Antibody Fv variants against a Telluria response regulatory domain

An aspartate on an acid-rich helix marks the site on this target, a response regulatory domain-containing protein from the Telluria group. Beside it, a strand and a proline-bearing loop lead into another helix. The binder is an antibody Fv with chains VH and VL. All structures and binding outcomes here come from computation, and none from measurement.

Target sequence: MSTQEPGAAAASPLRVLLLDDDPFMLALLEDMLDDLSERLGSVDVASATSAKAALALVGQAPRDLLVCDLSMPDMDGIEFLRLVAEGHYQGAVVLLSGMDAGVLRAAERLAMAQGLAILGACRKPVAPAALGELVAQALARRGP

Starting Fv: VH: QITLKESGPTLVKPTQTLTLTCTVSGFSLTKYFVHWIRQPPGKALEWLGVIEREGLTIYNAAFMSRLTITKDNSKNQVVLTMNNMDPVDTATYYCARWEFDDNRIAYWGQGTLVTVSS VL: DIQMTQSPSSLSASVGDRVTITCKASQDIDKYLAWYQQKPGKAPKLLIYDATKRATGVPDRFSGSGYGTDFTFTISSLQPEDIATYFCQQDYSYPLTFGQGTKLEIK

Computed backbone of the complex, before any changes:
């Protein structure tokens, strides 16, 4: 029995997890992803405000893309990435941060050294053009 | 067919509140983001903020203490409110539509010049 | 905020000349840069987006290149109707920011 949305019989939704400690930022990102889903294909979005909650969501269902805020207190985003890498997460990762580009690049290199597929790293708040391109890359990487 | 048009006062006294209305046609405010952007005479464009499909807003930090953007989807209107106007706020104010597919910010209103003076 | 610095601030050229304007971002913005033309009393007109893509209806003489922090806008053969101010804008992150503009005049 099909569980797909009406009219979308061919492809499963891109399963995205957003991690940011600011619920308002999660709402903004969700709105951007909703807009993108009308153009790029169905997107299933879950959100968490802590690394612990995000890890629970990753454990409940496979994800194709993690969008992870690195600006969270107590290194929570970096700890999340380390733990998902230890768990052999197979999907893609996008890094977001309020930090400058140099710090963001260092975090990107560290995550790659842990074996994560990093599609990009962006300053917060990311504009829709940049987010849309990264979502398109995640979709292409996953395949049909 | 897609249009945006700014309307409101063209002369405002210092300390007063400016209210501008962007009336859109040819598209739904439930499907597109609308930006407010201004240009002081002879100077660079300044981004003020954006209102997204669900009504969430992001403001330029330089203006956020006195700036509010709201909308009424049923009236096809996006409203800019800016408190405590100062002569340095003299500018042409534009609303514009952003789109993902192509052309990014290609649909602009004609703009309205707002002069702030005693 | 990502600062966008254009060079030159003004320039004068003859019909048929190749014109080049540069834009430097204070941070890496990947390809997310647009170029606009603005004539006096008019709204900006988008010419180039994503650094290299011409907007709908824009003549072939207008082109863009660059990636990261250094971007170039070129008019391959200047026409009389190209008198305007040209400016760049980054679409990488909020707040969206604009270059100060380059005023182009015909000699």
């Amino acid at each position: 029995m099909s569980t797909q949305e009406p009219g979308a019989a061919a492809a499963s939704p891109l399963r995205v997890l957003l991690l940011d400690d600011d619920p308002f930022m999660l709402a903004l990102l969700e709105d951007m992803l909703d807009d993108l889903s009308e153009r790029l294909g169905s997107v299933d979005v879950a959100s968490a405000t802590s690394a612990k909650a995000a890890l629970a969501l990753v454990g409940q269902a496979p994800r194709d893309l993690l969008v992870c805020d690195l600006s969270m207190p107590d290194m929570d985003g970096i700890e999340f990435l380390r733990l998902v890498a230890e768990g052999h997460y197979q999907g893609a990762v996008v890094l977001l941060s309020g930090m400058d580009a140099g710090v963001l690049r260092a975090a990107e290199r560290l995550a790659m050294a842990q074996g994560l597929a990093i599609l990009g790293a962006c300053r917060k708040p990311v504009a829709p053009a940049a987010l849309g391109e990264l979502v398109a890359q995640a979709l292409a990487r996953r395949g049909p | 067919q897609i249009t945006l048009k700014e309307s409101g006062p063209t002369l405002v006294k210092p300390t007063q509140t400016l209210t501008l209305t962007c009336t859109v046609s040819g598209f739904s405010l439930t499907k597109y983001f609308v930006h407010w952007i201004r240009q002081p005479p002879g100077k660079a464009l300044e981004w003020l903020g954006v209102i997204e499909r669900e009504g969430l807003t992001i403001y330029n930090a330089a203006f956020m203490s006195r700036l509010t953007i709201t909308k009424d989807n049923s009236k096809n209107q996006v409203v800019l409110t800016m408190n405590n106007m100062d002569p340095v706020d003299t500018a042409t104010y534009y609303c514009a539509r952003w789109e993902f597919d192509d052309n990014r910010i290609a649909y602009w209103g004609q703009g309205t010049l707002v002069t702030v003076s005693s | 905020d990502i600062q966008m610095t254009q060079s030159p601030s003004s320039l004068s050229a003859s019909v048929g000349d190749r014109v080049t304007i540069t834009c430097k971002a204070s941070q890496d913005i990947d390809k997310y840069l647009a170029w606009y033309q603005q004539k006096p009393g008019k709204a900006p007109k988008l010419l180039i987006y994503d650094a290299t893509k011409r907007a709908t209806g824009v003549p072939d003489r207008f082109s863009g290149s660059g990636y990261g922090t250094d971007f170039t806008f070129t008019i391959s053969s200047l026409q009389p109707e190209d008198i305007a101010t040209y400016f760049c804008q980054q679409d990488y992150s909020y707040p969206l920011t604009f270059g100060q503009g380059t005023k182009l005049e015909i000699k």

Numbering runs sequentially along each chain and follows no antibody scheme. Each round is compared with the baseline, the best design up to that point.

Round 1. VH W98V with VL Y32R greatly reduces predicted binding. In the baseline, VH Trp98 in CDR-H3 rests on target Pro128 and Ala129, while VL Tyr32 in CDR-L1 covers target Ala129, Ala130 and Glu133. The variant cannot be placed reliably. Losing aromatic cover over this helix is a plausible cause, though the two mutations are not separated.

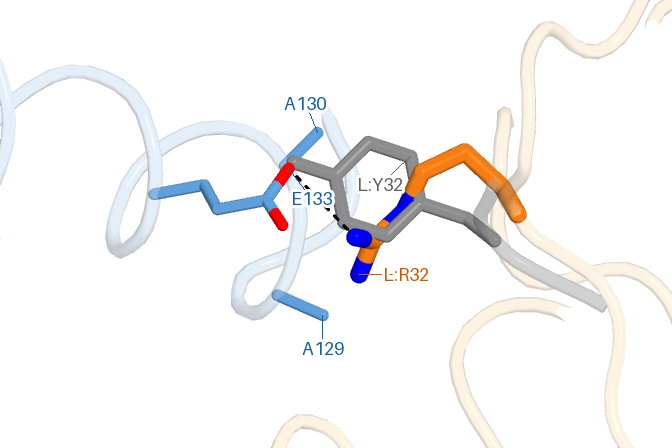
VL Y32R is shown near target Ala129, Ala130 and Glu133, with the old side chain gray, the new one orange and target residues blue. Only one of the repeated predictions is pictured each time, with dashes for its possible hydrogen bonds; only those that persist from model to model count as bonds in the text.

Round 2. VH R53K with VL Q27W leaves predicted binding essentially unchanged, and the baseline stays. Lysine in CDR-H2 keeps the arginine's salt bridges to target Asp34, Asp35 and Glu38, suggesting that either cation suits this patch, although the backbone hydrogen bond to target Asp31 goes. In CDR-L1, tryptophan trades a hydrogen bond to target Arg123 for packing against target Asp100, Ala101, Leu104 and Arg123.

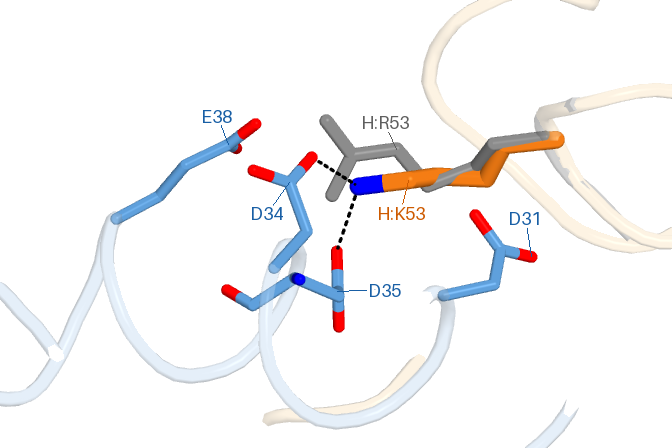
VH R53K is shown with target Asp31, Asp34, Asp35 and Glu38.

Round 3. The pair VH R104L and VL Y94L is strongly disfavored by the calculation. VH Arg104 in CDR-H3 normally touches target Ala129. VL Tyr94 in CDR-L3 lies along target Pro125, Ala127 and Pro128, with a main-chain hydrogen bond to Pro125. Leucine may fit either place poorly, but no dependable binding mode emerges to show which.

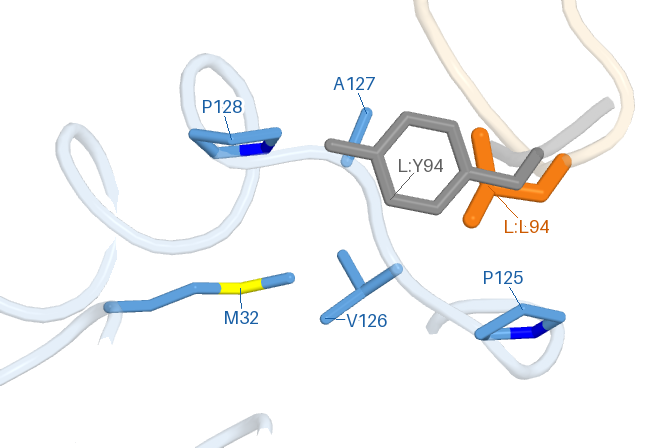
VL Y94L, overlaid on the earlier pose, is shown with target Met32 and Pro125 through Pro128.

Round 4. VH E52Q improves predicted binding and becomes the baseline. The CDR-H2 glutamate puts a negative charge close to target Asp31. Glutamine is similar in size but neutral, and its amide can donate hydrogen bonds. It bonds to target Asp31 and the backbone of Leu28, and packs against Met32. The gain probably comes from turning repulsion into polar pairing.

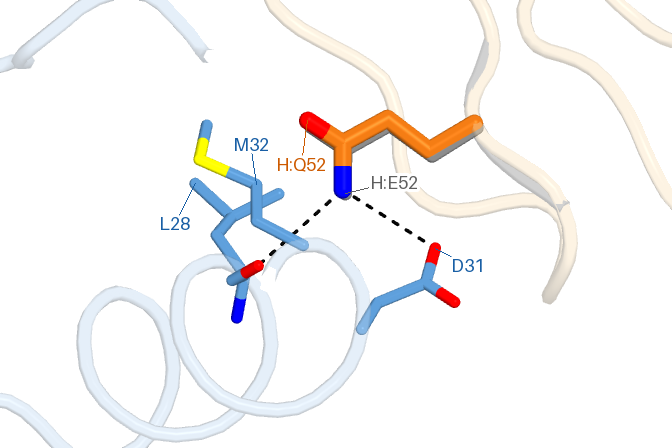
VH E52Q is shown with target Leu28, Asp31 and Met32.

Round 5. With VH F33H, the modelled interface deteriorates sharply. VH Phe33 in CDR-H1 spans the two helices, contacting target Met32, Asp35 and Pro128. With histidine, the Fv has no trustworthy placement. The smaller, more polar ring seems a poor substitute against methionine and proline.

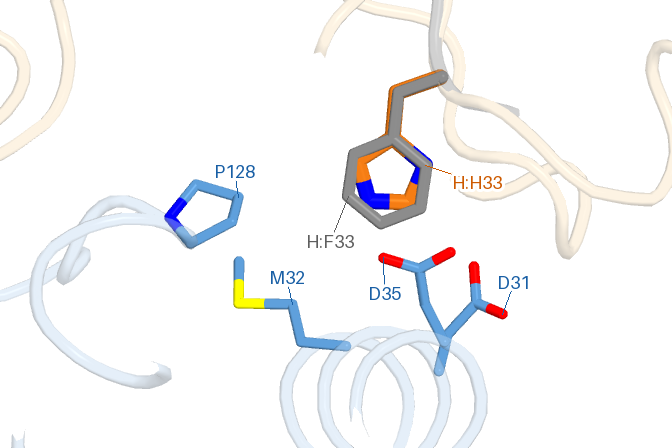
VH F33H, overlaid on the earlier pose, is shown with target Asp31, Met32, Asp35 and Pro128.

Round 6. Combining VH F33A and VH F100R reduces predicted binding by a wide margin. Alanine removes the ring examined in round 5. Arginine puts a charge where VH Phe100 of CDR-H3 sits against target Leu36, Arg39, Leu40 and Gly132. The variant's pose is uncertain, and either loss of nonpolar packing could be responsible.

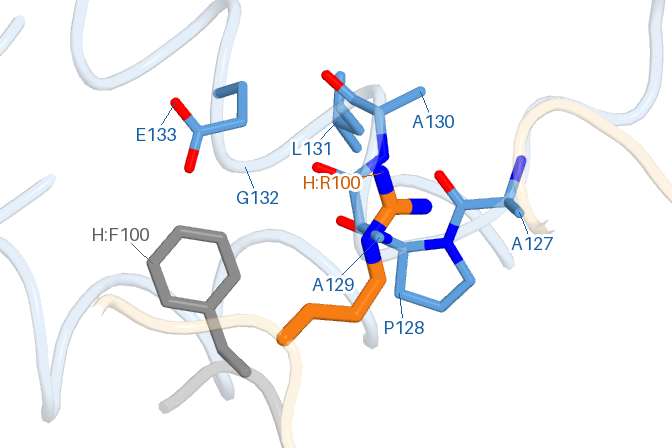
VH F100R, overlaid on the earlier pose, is shown with target Ala127 through Glu133.

Round 7. VH E54T with VL S93V is favored by the calculation, and both are carried forward. Threonine removes a CDR-H2 negative charge near target Asp31 and Asp34 and adds a hydrogen bond to Asp31. In CDR-L3, valine packs against target Arg123, which serine only grazes. The charge relief resembles round 4, but either mutation may contribute.

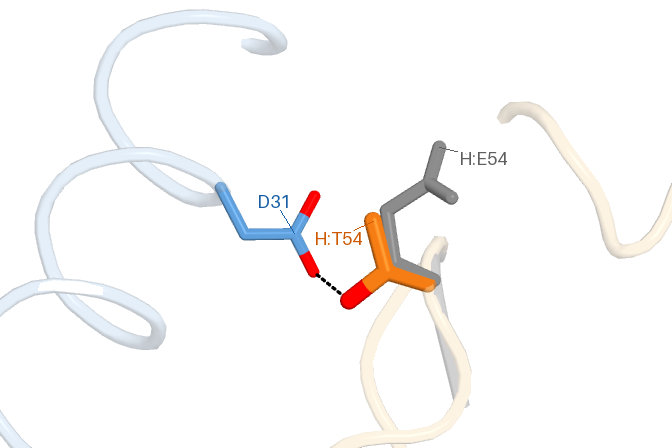
VH E54T is shown with target Asp31.

Round 8. VH R53N reduces predicted binding. Arginine's salt bridges to target Asp34, Asp35 and Glu38 give way to a hydrogen bond with Asp34. Together with the lysine in round 2, this suggests that the position needs a long, positively charged side chain.

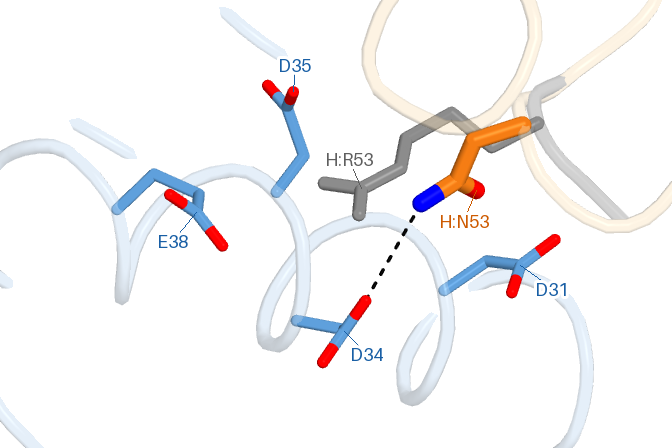
VH R53N is shown with target Asp31, Asp34, Asp35 and Glu38.

Round 9. VH K31F with VH R104F is heavily disfavored by the calculation. In the baseline, VH Lys31 in CDR-H1 forms a salt bridge with target Glu38, and VH Arg104 meets target Ala129. No credible complex results. Removing two positive charges near an acidic surface may be costly, as may the bulk of the rings.

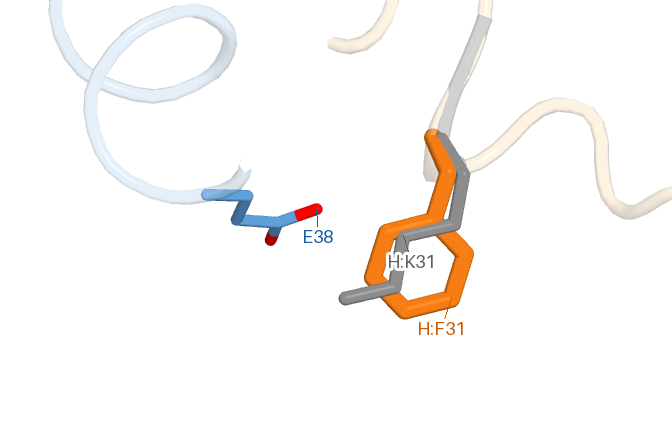
VH K31F, overlaid on the earlier pose, is shown with target Glu38.

Round 10. With VH A106G and VL Y32W, the modelled interface improves, and both join the baseline. Tryptophan covers target Ala129, Ala130 and Glu133 just as tyrosine does, and VH position 106 in CDR-H3 has no lasting target contact in either form. Elsewhere, some contacts lapse and VL Asp30 comes near the like-charged target Glu133. A broader ring or altered loop flexibility could help, but the contacts do not explain the gain.

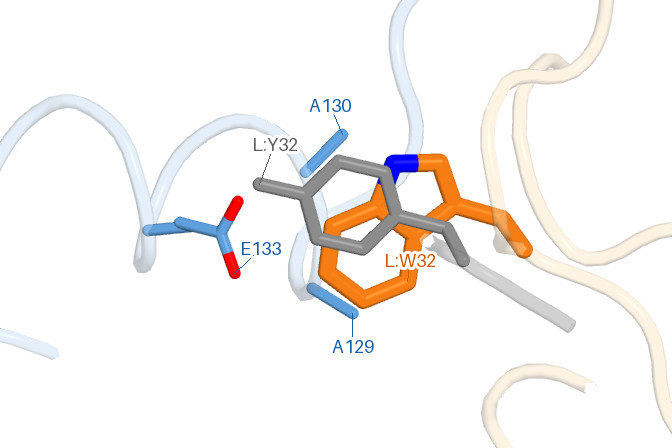
VL Y32W is shown with target Ala129, Ala130 and Glu133.

Round 11. After VH K31R and VH Y32W, predicted binding is about the same, and neither is kept. Arginine preserves the salt bridge to target Glu38 but loses a backbone hydrogen bond to target Arg39. Next door in CDR-H1, tyrosine only brushes that Arg39, and tryptophan makes no consistent contact. Keeping the charge may be what matters here.

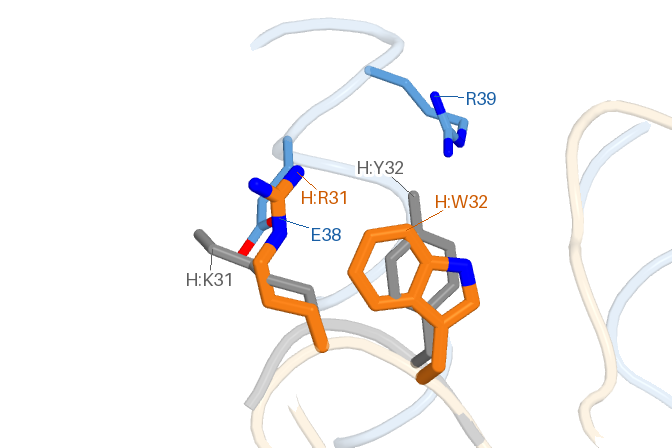
VH K31R and VH Y32W are shown with target Glu38 and Arg39.

Round 12. VH Y32F with VL D91W greatly reduces predicted binding. Phenylalanine gives up the faint contact with target Arg39. In CDR-L3, tryptophan merely skims target Ala127 and Ala129, as aspartate does, along with Ala130. Nearby contacts shift: some hydrogen bonds appear in CDR-H2, while VH Phe100 leaves target Leu40 and VH Arg104 leaves target Ala129. The bulky indole may disturb CDR-H3, although these changes do not clearly account for so large a drop.

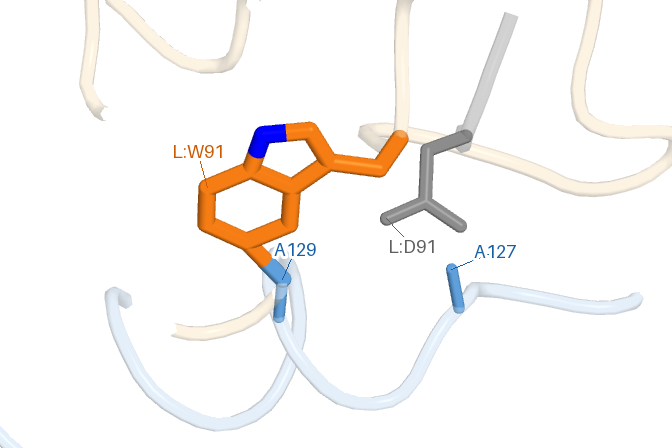
VL D91W is shown with target Ala127 and Ala129.

Round 13. VH L56Y with VL Y92I makes the modelled interface deteriorate severely. VH Leu56 in CDR-H2 normally lies on target Phe24, Ala27 and Leu28. VL Tyr92 in CDR-L3 contacts target Cys122, Arg123 and Ala130 and hydrogen bonds to the backbones of Arg123 and Ala127. The variant has no well-defined pose. Tyrosine might crowd the nonpolar patch, or isoleucine might lack the reach and hydroxyl needed along the strand.

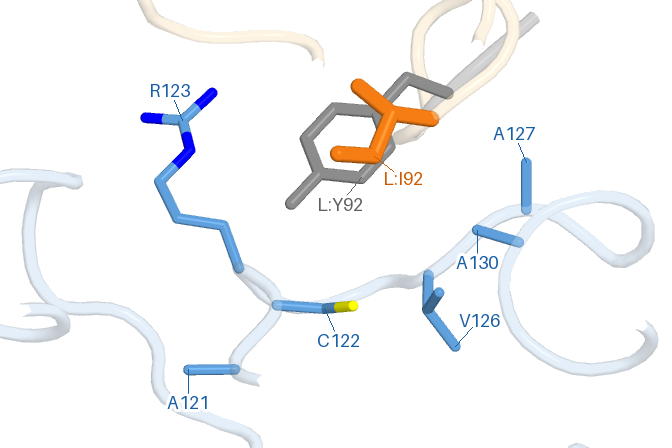
VL Y92I is shown with target Ala121, Cys122, Arg123, Val126, Ala127 and Ala130.

Round 14. VH F100I is disfavored by the calculation. Isoleucine retains contact with target Leu36 and Arg39 but no longer reaches Leu40 or Gly132. Hydrophobic character alone appears insufficient, and the larger, flat ring probably fills the space between the helices better.

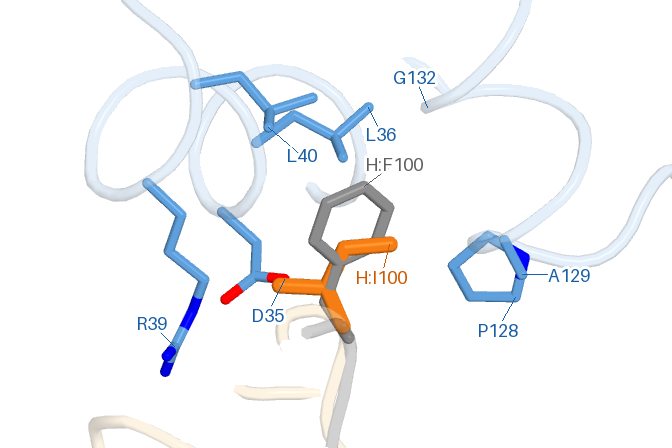
VH F100I is shown with target residues including Leu36, Arg39, Leu40 and Gly132.

The best design overall is the one from round 10, carrying VH E52Q, E54T and A106G with VL Y32W and S93V. Its predicted binding is much improved over the start, and its interface is modelled with moderate confidence.

Final Fv: VH: QITLKESGPTLVKPTQTLTLTCTVSGFSLTKYFVHWIRQPPGKALEWLGVIQRTGLTIYNAAFMSRLTITKDNSKNQVVLTMNNMDPVDTATYYCARWEFDDNRIGYWGQGTLVTVSS VL: DIQMTQSPSSLSASVGDRVTITCKASQDIDKWLAWYQQKPGKAPKLLIYDATKRATGVPDRFSGSGYGTDFTFTISSLQPEDIATYFCQQDYVYPLTFGQGTKLEIK

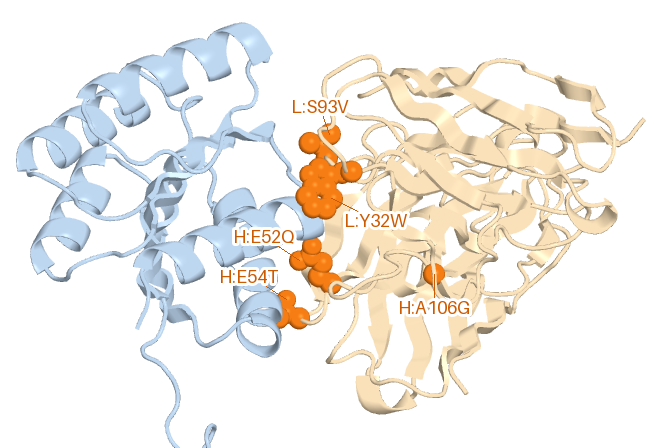
The whole final complex is shown with the target pale blue, the binder pale orange and side chains that differ from the start as orange spheres.

Along the target's acidic helix, the predictions favor neutral hydrogen-bonding side chains at VH 52 and 54, facing target Asp31. They favor long cations at VH 53, facing target Asp34, Asp35 and Glu38, and probably at VH 31, facing Glu38. Between the helices, they prefer phenylalanine at VH 33 and VH 100, each supported by a single mutation.

Paired mutations give less direct support for aromatics at VH 98 and VL 32, 92 and 94, which cover the target from Cys122 to Glu133. The same holds for leucine at VH 56, arginine at VH 104 and valine at VL 93. The calculations argue against acidic side chains near target Asp31, a short neutral residue at VH 53, smaller or more polar replacements for the contacting rings and, tentatively, added bulk at VL 91.